Antibody Fv variants against a RelE/ParE family toxin

The target is a type II toxin-antitoxin system RelE/ParE family toxin from Caulobacterales.

Target sequence: MAPPQVVRSAMARRDLRGLYAWIVDDSGLERAEAVVARIEAALNRLARRPLMGRVRQDYVGHPRSFSVRPWLIVYDPLPDEAGIQVLRILDSRQDIAALMGKKS

Starting Fv, with heavy chain (HC) and light chain (LC) each numbered sequentially: VH: QLQLQESGPGLVKPSETLTLTCTVSGGSVITDGYVRVWIRQPPGKGLEWIGHIRHRGSAHYNPSLKSRVTVSVDTSKNQFSLKLNSVAATDTALYYCARGRSAMKDLHIDIWGQGTLVTVSS VL: QSALTQPASVSGSPGQSITISCTGTSSDVLRDGPVSWYQQHPGKAPELMIYKTSTRPSGVSDRFSGSKSGNTASLTISGLQAEDEADYYCSSLLEVNLLVFGGGTKLTVL

This is the structural model for those sequences.
Amino acid sequence: MAPPQVVRSAMARRDLRGLYAWIVDDSGLERAEAVVARIEAALNRLARRPLMGRVRQDYVGHPRSFSVRPWLIVYDPLPDEAGIQVLRILDSRQDIAALMGKKS
Amino acid sequence: QLQLQESGPGLVKPSETLTLTCTVSGGSVITDGYVRVWIRQPPGKGLEWIGHIRHRGSAHYNPSLKSRVTVSVDTSKNQFSLKLNSVAATDTALYYCARGRSAMKDLHIDIWGQGTLVTVSS
Amino acid sequence: QSALTQPASVSGSPGQSITISCTGTSSDVLRDGPVSWYQQHPGKAPELMIYKTSTRPSGVSDRFSGSKSGNTASLTISGLQAEDEADYYCSSLLEVNLLVFGGGTKLTVL
């Protein structure tokens, strides 16, 4: 049985580096490492249960989302629930619908 | 509830250093998720962000002022301060201290002080 | 020069709706970032009217609404009243730590 996969898009990797740097500047290295650890744990949890995130019909492509407050993980399940593809990791305090290409 | 009050000189001579202090009441000067902000408004003109300081102490400044400005926090007095070196007539403005709600992609000002007018004149 | 452009003035009659625009000077200034709006009456400190592009703080009338499309944000005031006569500023975070205000718009209620 293959382990569940977490596949990160280029945008998701950029998002994670950016939030890490911002938290270091705002709250220090220890806090940034703790936040990243919580996000990584959530990604691993989602990889084991890819359908547990909420379907976002308001975003183009109808991806799923999962909150690690204040961060929002946007992802798609992989085929056969083999894991997840992480699309974005975003600050929920911004207009995410605009970023995700919401129609009209 | 939380209130901000600017204090400092109303008149400063050219080339001197302007020092303003913001006294915080009804809450702590350091609150997670918030930053301490200085903003100014020259008479009859728009708002200009001067700089802010995050709760863990990193400070960020308007590039046009960065060489002359320092923002600092004194937690023992529940205050934060602005120093602006080498002032000129163009630094005449109403100076506001403020509290900003901070996120990675957003910074908005939810509490403003009353403002204090600083005139730079010989 | 501000990276956010607002009209210098707008006017309207009581009961009408008006819209104040805020446009980034380059096409990516406001695409990702939320916008906040401030009202300033003469001799008073500014007051937050809208944050996160479209959210009203507690105590702000539902006559005020905000929106954004592409690189342009809008503040709309419906049911215009004399007390709405003020200066209005948009603001956004240009970079991670670079806060910018628009040049301001004077609203006159006729």

All structures and outcomes here are computed predictions, with no affinity measurement behind them.

The first mutant, HC His55→Tyr/Lys105→Gln, scores below the starting design, which remains the reference. In that design, His55 in CDR-H2 only grazes target Asp26, and Lys105 in CDR-H3 rests against target Gln94. The mutant has no reliably modelled binding pose, so its contacts are unknown. It adds aromatic bulk in one loop and removes a positive charge in another, and either change could be responsible.

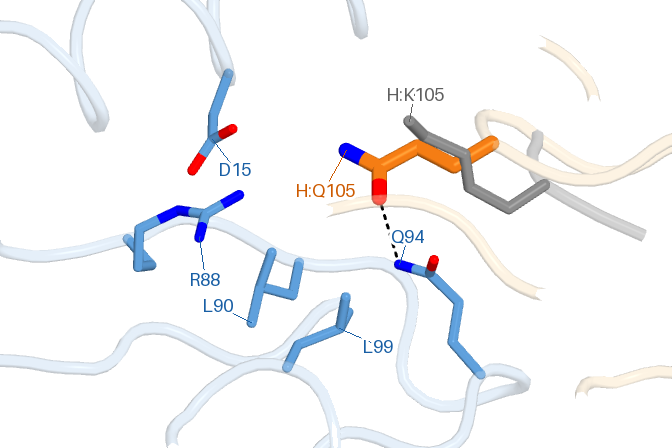
HC Lys105→Gln with target Asp15, Arg88 and Gln94; in the close-ups the old side chain is gray, the new one orange and the target residues blue. Each close-up shows one of several predicted models, with close polar atoms joined by dashes; a bond that most other predictions lack is treated as absent in the text.

For HC Arg56→Lys/Ser102→Glu, the predicted effect is negative. Arg56 in CDR-H2 lies against target Asp26 and Ser27, while Ser102 in CDR-H3 brushes target Trp22 and Arg93. The mutant cannot be placed with confidence. Lysine keeps the charge but gives up arginine's flat guanidinium group, and glutamate introduces an acid, so there are two plausible costs.

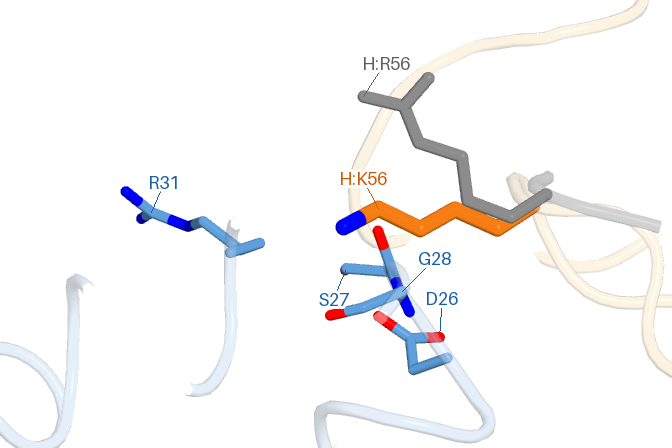
HC Arg56→Lys, overlaid on the reference pose, with target Asp26, Ser27 and Gly28.

HC Ser102→Asp on its own scores below the reference. The serine makes only marginal contact with target Trp22 and Arg93, yet replacing it leaves no dependable pose. With so little contact to lose, the added charge is the likelier problem, since the target helix carrying Trp22 also carries Asp25 and Asp26. The same reasoning could apply to the glutamate in the preceding mutant.

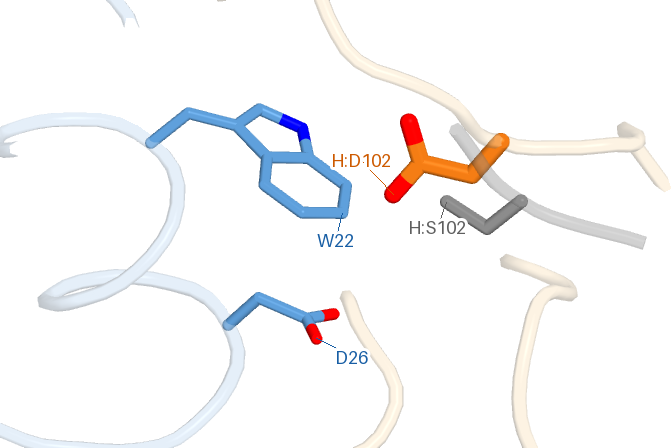
HC Ser102→Asp with target Trp22 and Asp26.

The combination HC His60→Tyr/LC Asp32→Met has a negative predicted effect. HC His60 in CDR-H2 hydrogen-bonds to target Asp25, and LC Asp32 in CDR-L1 just reaches target Gln94 and Leu99. The longer tyrosine may be unable to reproduce the histidine's bond, but the mutant's pose is uncertain and the two replacements cannot be separated.

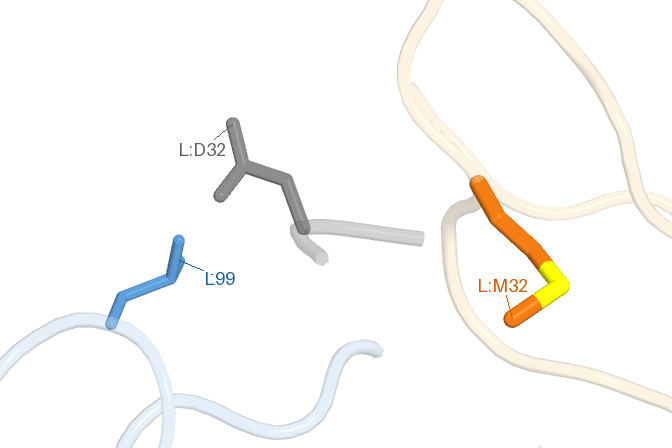
LC Asp32→Met, overlaid on the reference pose, with target Leu99.

HC Asp32→Arg/Met104→Tyr scores above the starting design and becomes the reference. In CDR-H1, Asp32 sits close to the like charge of target Asp26; arginine removes that pairing and hydrogen-bonds to target Ser27. In CDR-H3, Met104 fits against target Gly18, Leu19, Trp22, Trp71 and Asp91, and its backbone bonds to Asp91. Tyrosine keeps the first four contacts and hydrogen-bonds instead to the target backbone at Asp15 and Leu19.

Elsewhere, HC His55 gains a bond to the backbone of target Asp26, while some contacts drop out, including the bond from LC Asn97 to target Asp25. Both relief of repulsion and an aromatic ring beside the tryptophans are reasonable explanations, and neither can be credited alone.

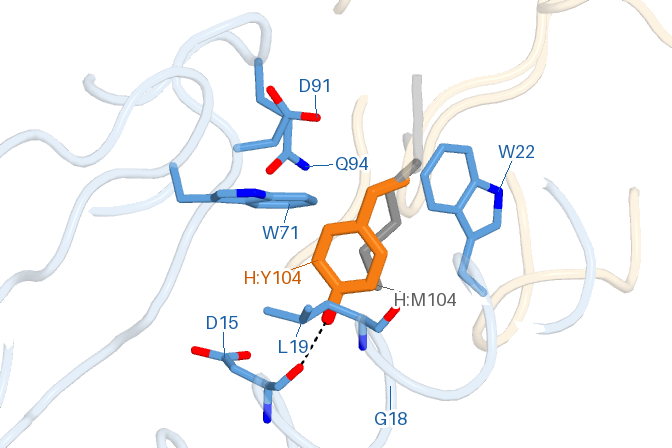
HC Met104→Tyr with target Asp15, Gly18, Leu19, Trp22, Trp71 and Asp91.

With HC Tyr104→Arg, the predicted effect is negative. Tyrosine occupies a largely nonpolar patch formed by target Gly18, Leu19, Trp22 and Trp71, and the arginine mutant yields no trustworthy pose. Methionine and tyrosine both settle into this patch, which suggests that it prefers a bulky, uncharged side chain to a charged one that is costly to bury.

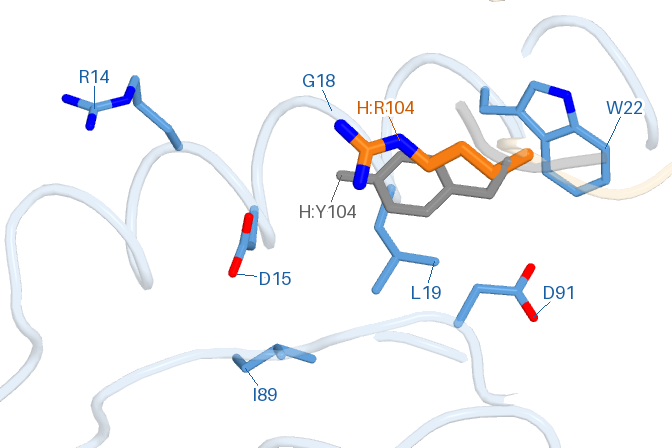
HC Tyr104→Arg with target Asp15, Gly18, Leu19, Trp22 and Asp91.

HC Arg54→Glu/Tyr104→Arg scores far below the reference. Arg54 in CDR-H2 forms a salt bridge with target Asp25, and Tyr104 fills the nonpolar patch; where their replacements would sit is unresolved. The drop is larger than for Tyr104→Arg alone, which points to an added cost from the glutamate, probably repulsion by target Asp25 and Asp26.

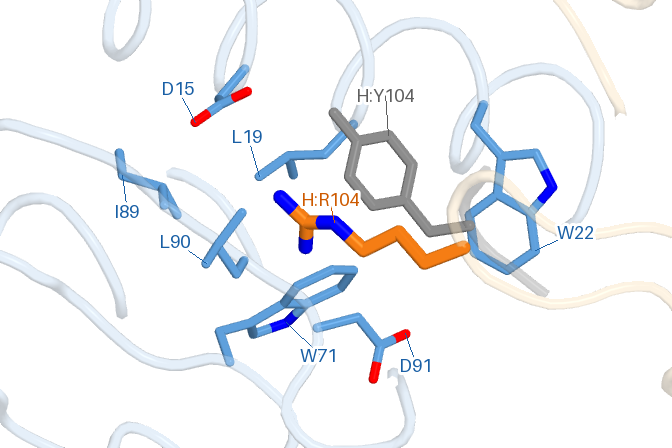
HC Tyr104→Arg, overlaid on the reference pose, with target Leu19, Trp22, Trp71 and Asp91.

The predicted effect of HC Arg56→Asp is strongly negative. Arg56 stretches along target Asp26, Ser27 and Gly28, where a helix gives way to a loop, and no convincing complex is modelled for the mutant. Aspartate is probably too short to cover that surface, and it would put a negative charge beside an acidic helix end.

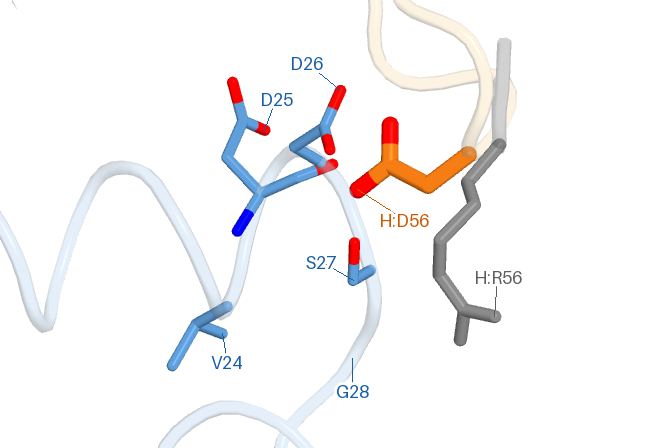
HC Arg56→Asp, overlaid on the reference pose, with target Asp25, Asp26, Ser27 and Gly28.

HC Ser102→Arg has a positive predicted effect and is carried forward. Where serine only skims target Trp22, arginine lies against it. Nearby, HC Arg32 gains a salt bridge with target Asp26, and HC Arg54 regains contact with the same residue. A long cationic side chain suits an indole ring in acidic surroundings, an interpretation that also fits the lower scores of the mutants with aspartate or glutamate here.

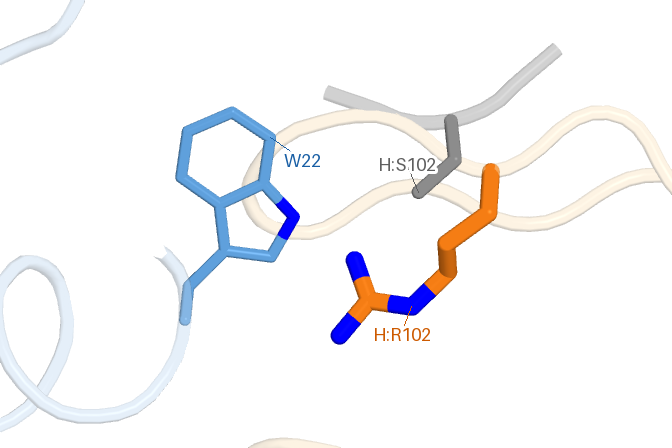
HC Ser102→Arg with target Trp22.

HC Ser58→Thr/LC Arg31→Leu scores about level with the reference and is not kept. HC Ser58 in CDR-H2 hydrogen-bonds to target Asp25, which threonine hardly reaches. LC Arg31 in CDR-L1 leans on target Met11 but is close to the like charge of target Arg14; leucine has neither interaction and only grazes target Leu99. HC Tyr104 also loses contact with target Gly18. Lost contacts and relieved repulsion may cancel, or both may matter little.

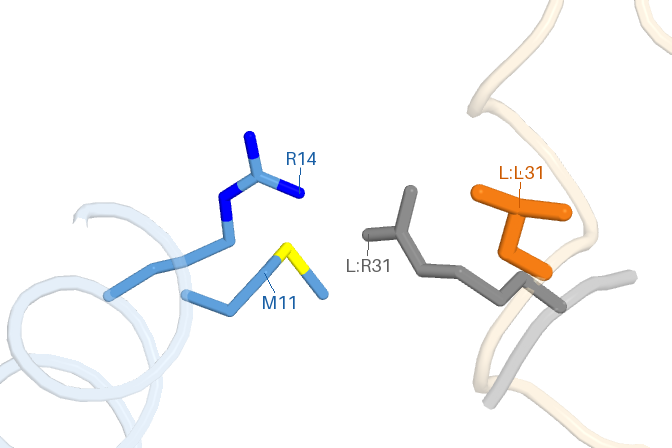
LC Arg31→Leu with target Met11 and Arg14.

The mutant HC His60→Gln/Lys105→Tyr scores below the reference. Glutamine gives up the histidine's hydrogen bond to target Asp25 and finds no stable partner. Lys105, which in this reference forms a salt bridge with target Asp15 near target Arg88, becomes a tyrosine resting on target Asp91 and Gln94, while HC Tyr104 loses its own contact with Asp91. The new packing apparently does not make up for the lost polar interactions, although each replacement's share is unknown.

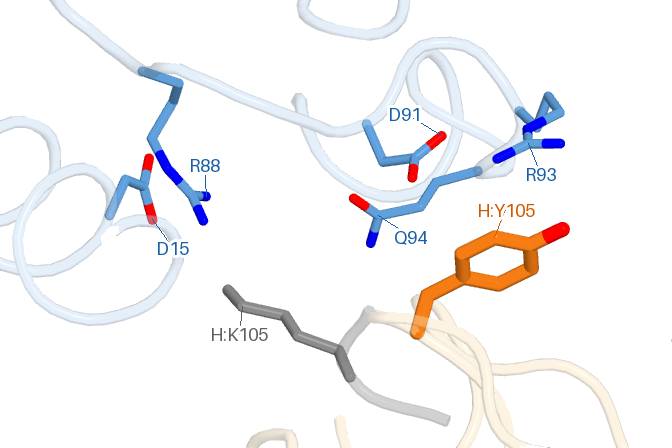
HC Lys105→Tyr with target Asp15, Arg88, Asp91 and Gln94.

For HC Ala103→Trp/LC Asn97→Arg, the predicted effect is negative. HC Ala103 in CDR-H3 lightly touches target Trp22, and tryptophan, for all its size, makes only glancing contact with target Trp22 and Arg93. LC Asn97 in CDR-L3 just reaches target Asp25, whereas arginine holds no lasting contact. LC Val96 gains packing against target Trp22, but HC Lys105 loses its salt bridge with target Asp15, so the cost may come indirectly from a shift in CDR-H3.

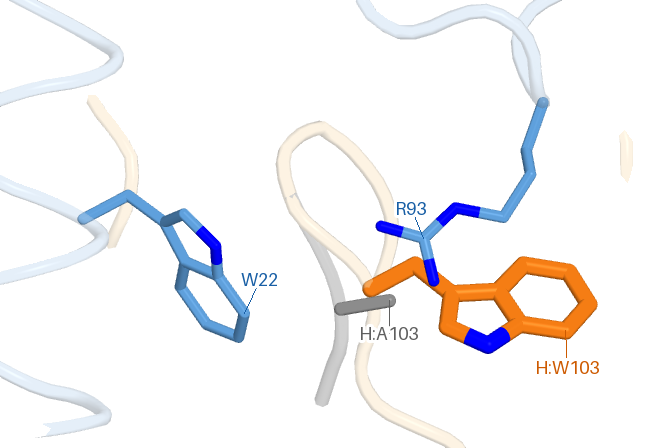
HC Ala103→Trp with target Trp22 and Arg93.

HC Arg54→Asn scores far above the reference and takes its place. Arg54 lies against target Trp22, Asp25 and Asp26, with salt bridges to both acids. Asparagine trades these for hydrogen bonds to the side chain and backbone of Asp25. Other residues close in on that aspartate too: HC Arg56 bonds to its backbone, HC His60 presses against it, and LC Asn97 recovers its hydrogen bond. The compact amide seems to allow a tighter network around Asp25, worth more here than the salt bridges it replaces.

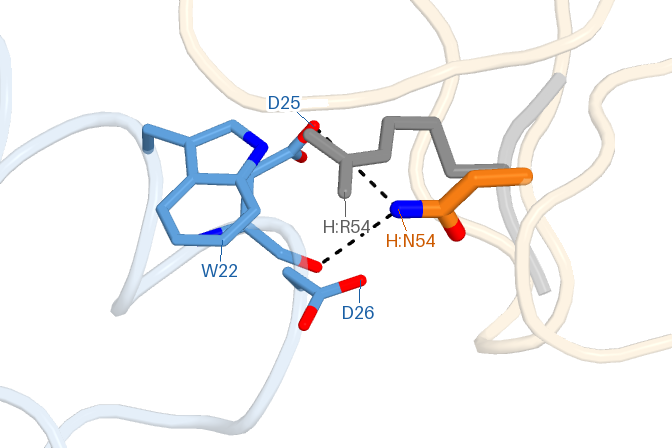
HC Arg54→Asn with target Trp22, Asp25 and Asp26.

The predicted effect of HC Lys105→Arg is roughly neutral, and lysine stays. Both side chains form the salt bridge with target Asp15, and both sit near the like charge of target Arg88. Contacts from HC Arg56 to target Asp26 and from LC Asp32 to target Leu99 disappear at no evident cost. Position 105 appears to depend more on positive charge than on the group that carries it.

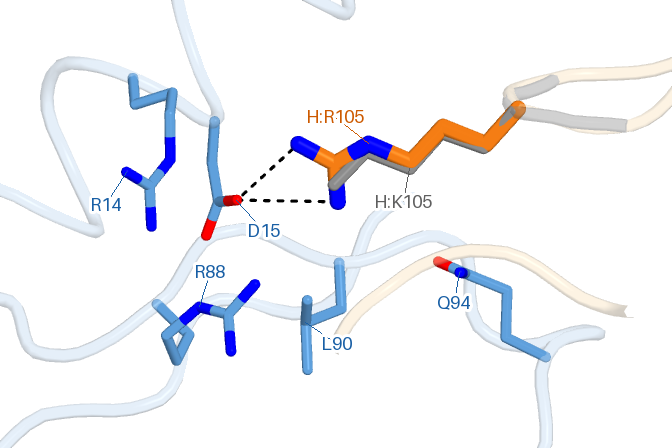
HC Lys105→Arg with target Arg14, Asp15, Arg88 and Gln94.

HC Asn54→Asp scores far below the reference. Asn54 bonds to both the backbone and the side chain of target Asp25, and the mutant has no reliable pose. Aspartate is nearly the same shape as asparagine, but it lacks the amide hydrogen-bond donor and would face Asp25 with a like charge. Small size alone is therefore unlikely to explain the advantage of asparagine.

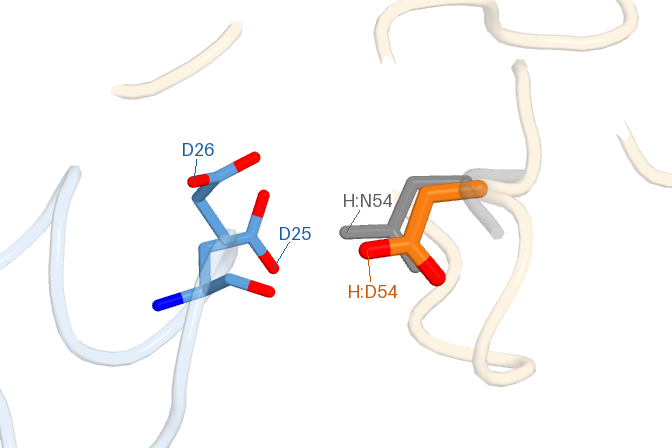
HC Asn54→Asp, overlaid on the reference pose, with target Asp25 and Asp26.

LC Asn97→Arg alone scores about the same as the reference, which is retained. The asparagine's hydrogen bond to target Asp25 gives way to faint contact with target Ala21 and Asp25. Meanwhile HC Ser58 settles against Asp25, and HC Tyr104 regains bonds to the target backbone at Asp15 and Leu19, which may compensate. This tolerance hints that tryptophan caused the drop in HC Ala103→Trp/LC Asn97→Arg, though that mutant was built on a different reference.

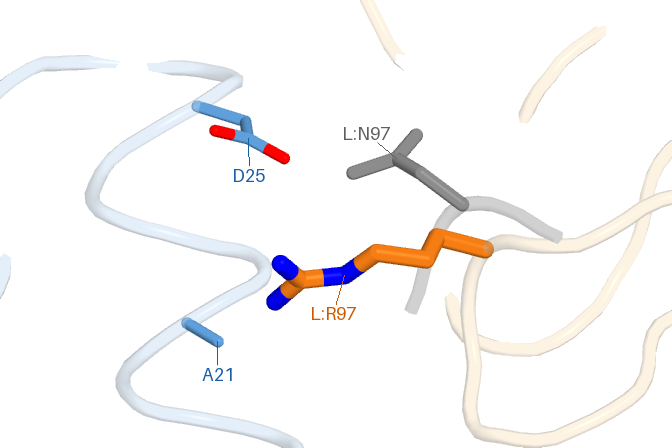
LC Asn97→Arg with target Ala21 and Asp25.

LC Val96→Ile/Asn97→Arg has little predicted effect and is not carried forward. In CDR-L3, Val96 touches target Ala21, while the larger isoleucine meets Gly18 and Trp22 on the same target helix. Arg97 has no persistent partner. Because Asn97→Arg is also neutral alone, the isoleucine appears to move the nonpolar contact without improving it.

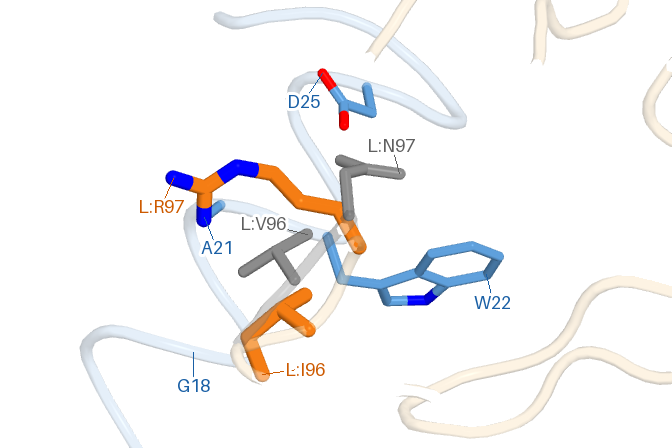
LC Val96→Ile/Asn97→Arg with target Gly18, Ala21, Trp22 and Asp25.

HC Arg32→Trp/Arg102→Ile scores below the reference. Arg32 makes a salt bridge with target Asp26 and a hydrogen bond to target Ser27, whereas tryptophan merely brushes Asp26. Ile102 keeps the contact with target Trp22, but HC Lys105 loses its salt bridge with target Asp15. Removing two positive charges near an acidic helix is a plausible cause, without singling out either replacement.

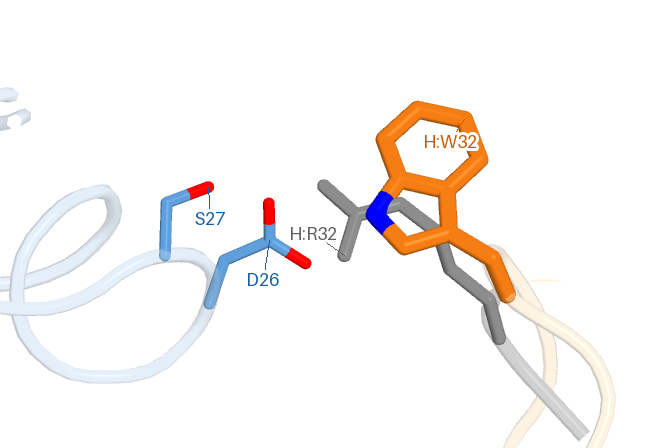
HC Arg32→Trp with target Asp26 and Ser27.

The best design overall is HC Asp32→Arg/Arg54→Asn/Ser102→Arg/Met104→Tyr, with the LC unchanged. It scores far above the starting design, and its interface is predicted with confidence.

Final sequence: VH: QLQLQESGPGLVKPSETLTLTCTVSGGSVITRGYVRVWIRQPPGKGLEWIGHINHRGSAHYNPSLKSRVTVSVDTSKNQFSLKLNSVAATDTALYYCARGRRAYKDLHIDIWGQGTLVTVSS VL: QSALTQPASVSGSPGQSITISCTGTSSDVLRDGPVSWYQQHPGKAPELMIYKTSTRPSGVSDRFSGSKSGNTASLTISGLQAEDEADYYCSSLLEVNLLVFGGGTKLTVL

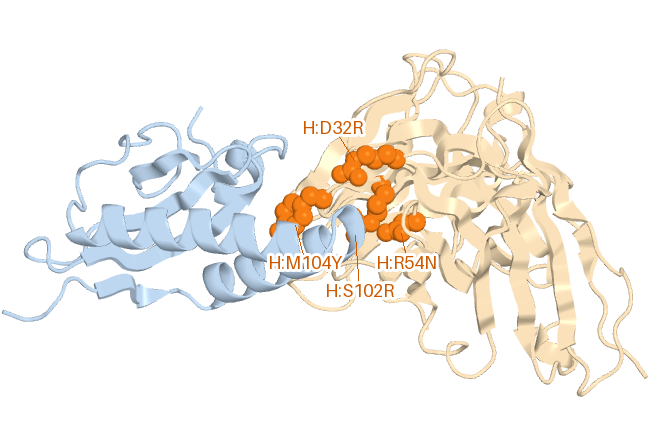
The whole final complex, with the target pale blue, the binder pale orange and the side chains that differ from the start as orange spheres.

The predictions favor a binder that grips the target helix from Asp15 to Ser27, mainly through the HC. Target Asp25 is best met by a cluster of hydrogen bonds, with a neutral amide at HC 54 supported by HC Arg56, Ser58 and His60. Around that cluster, positive side chains are preferred: arginine at HC 32 for target Asp26, arginine at HC 102 against target Trp22, and lysine or arginine at HC 105 for target Asp15. HC 104 suits a large uncharged residue such as tyrosine, set against target Leu19, Trp22 and Trp71. The gains at HC 54 and 102 rest on single replacements, while those at HC 32 and 104 are seen only together.

The predictions disfavor acidic residues at HC 54, 56 and 102 and arginine at HC 104. Less certainly, they argue against added bulk at HC 103 and against losing the polar interactions of HC 32, 60 and 105. LC 96 and 97 tolerate the replacements tried on the final design but gain nothing from them.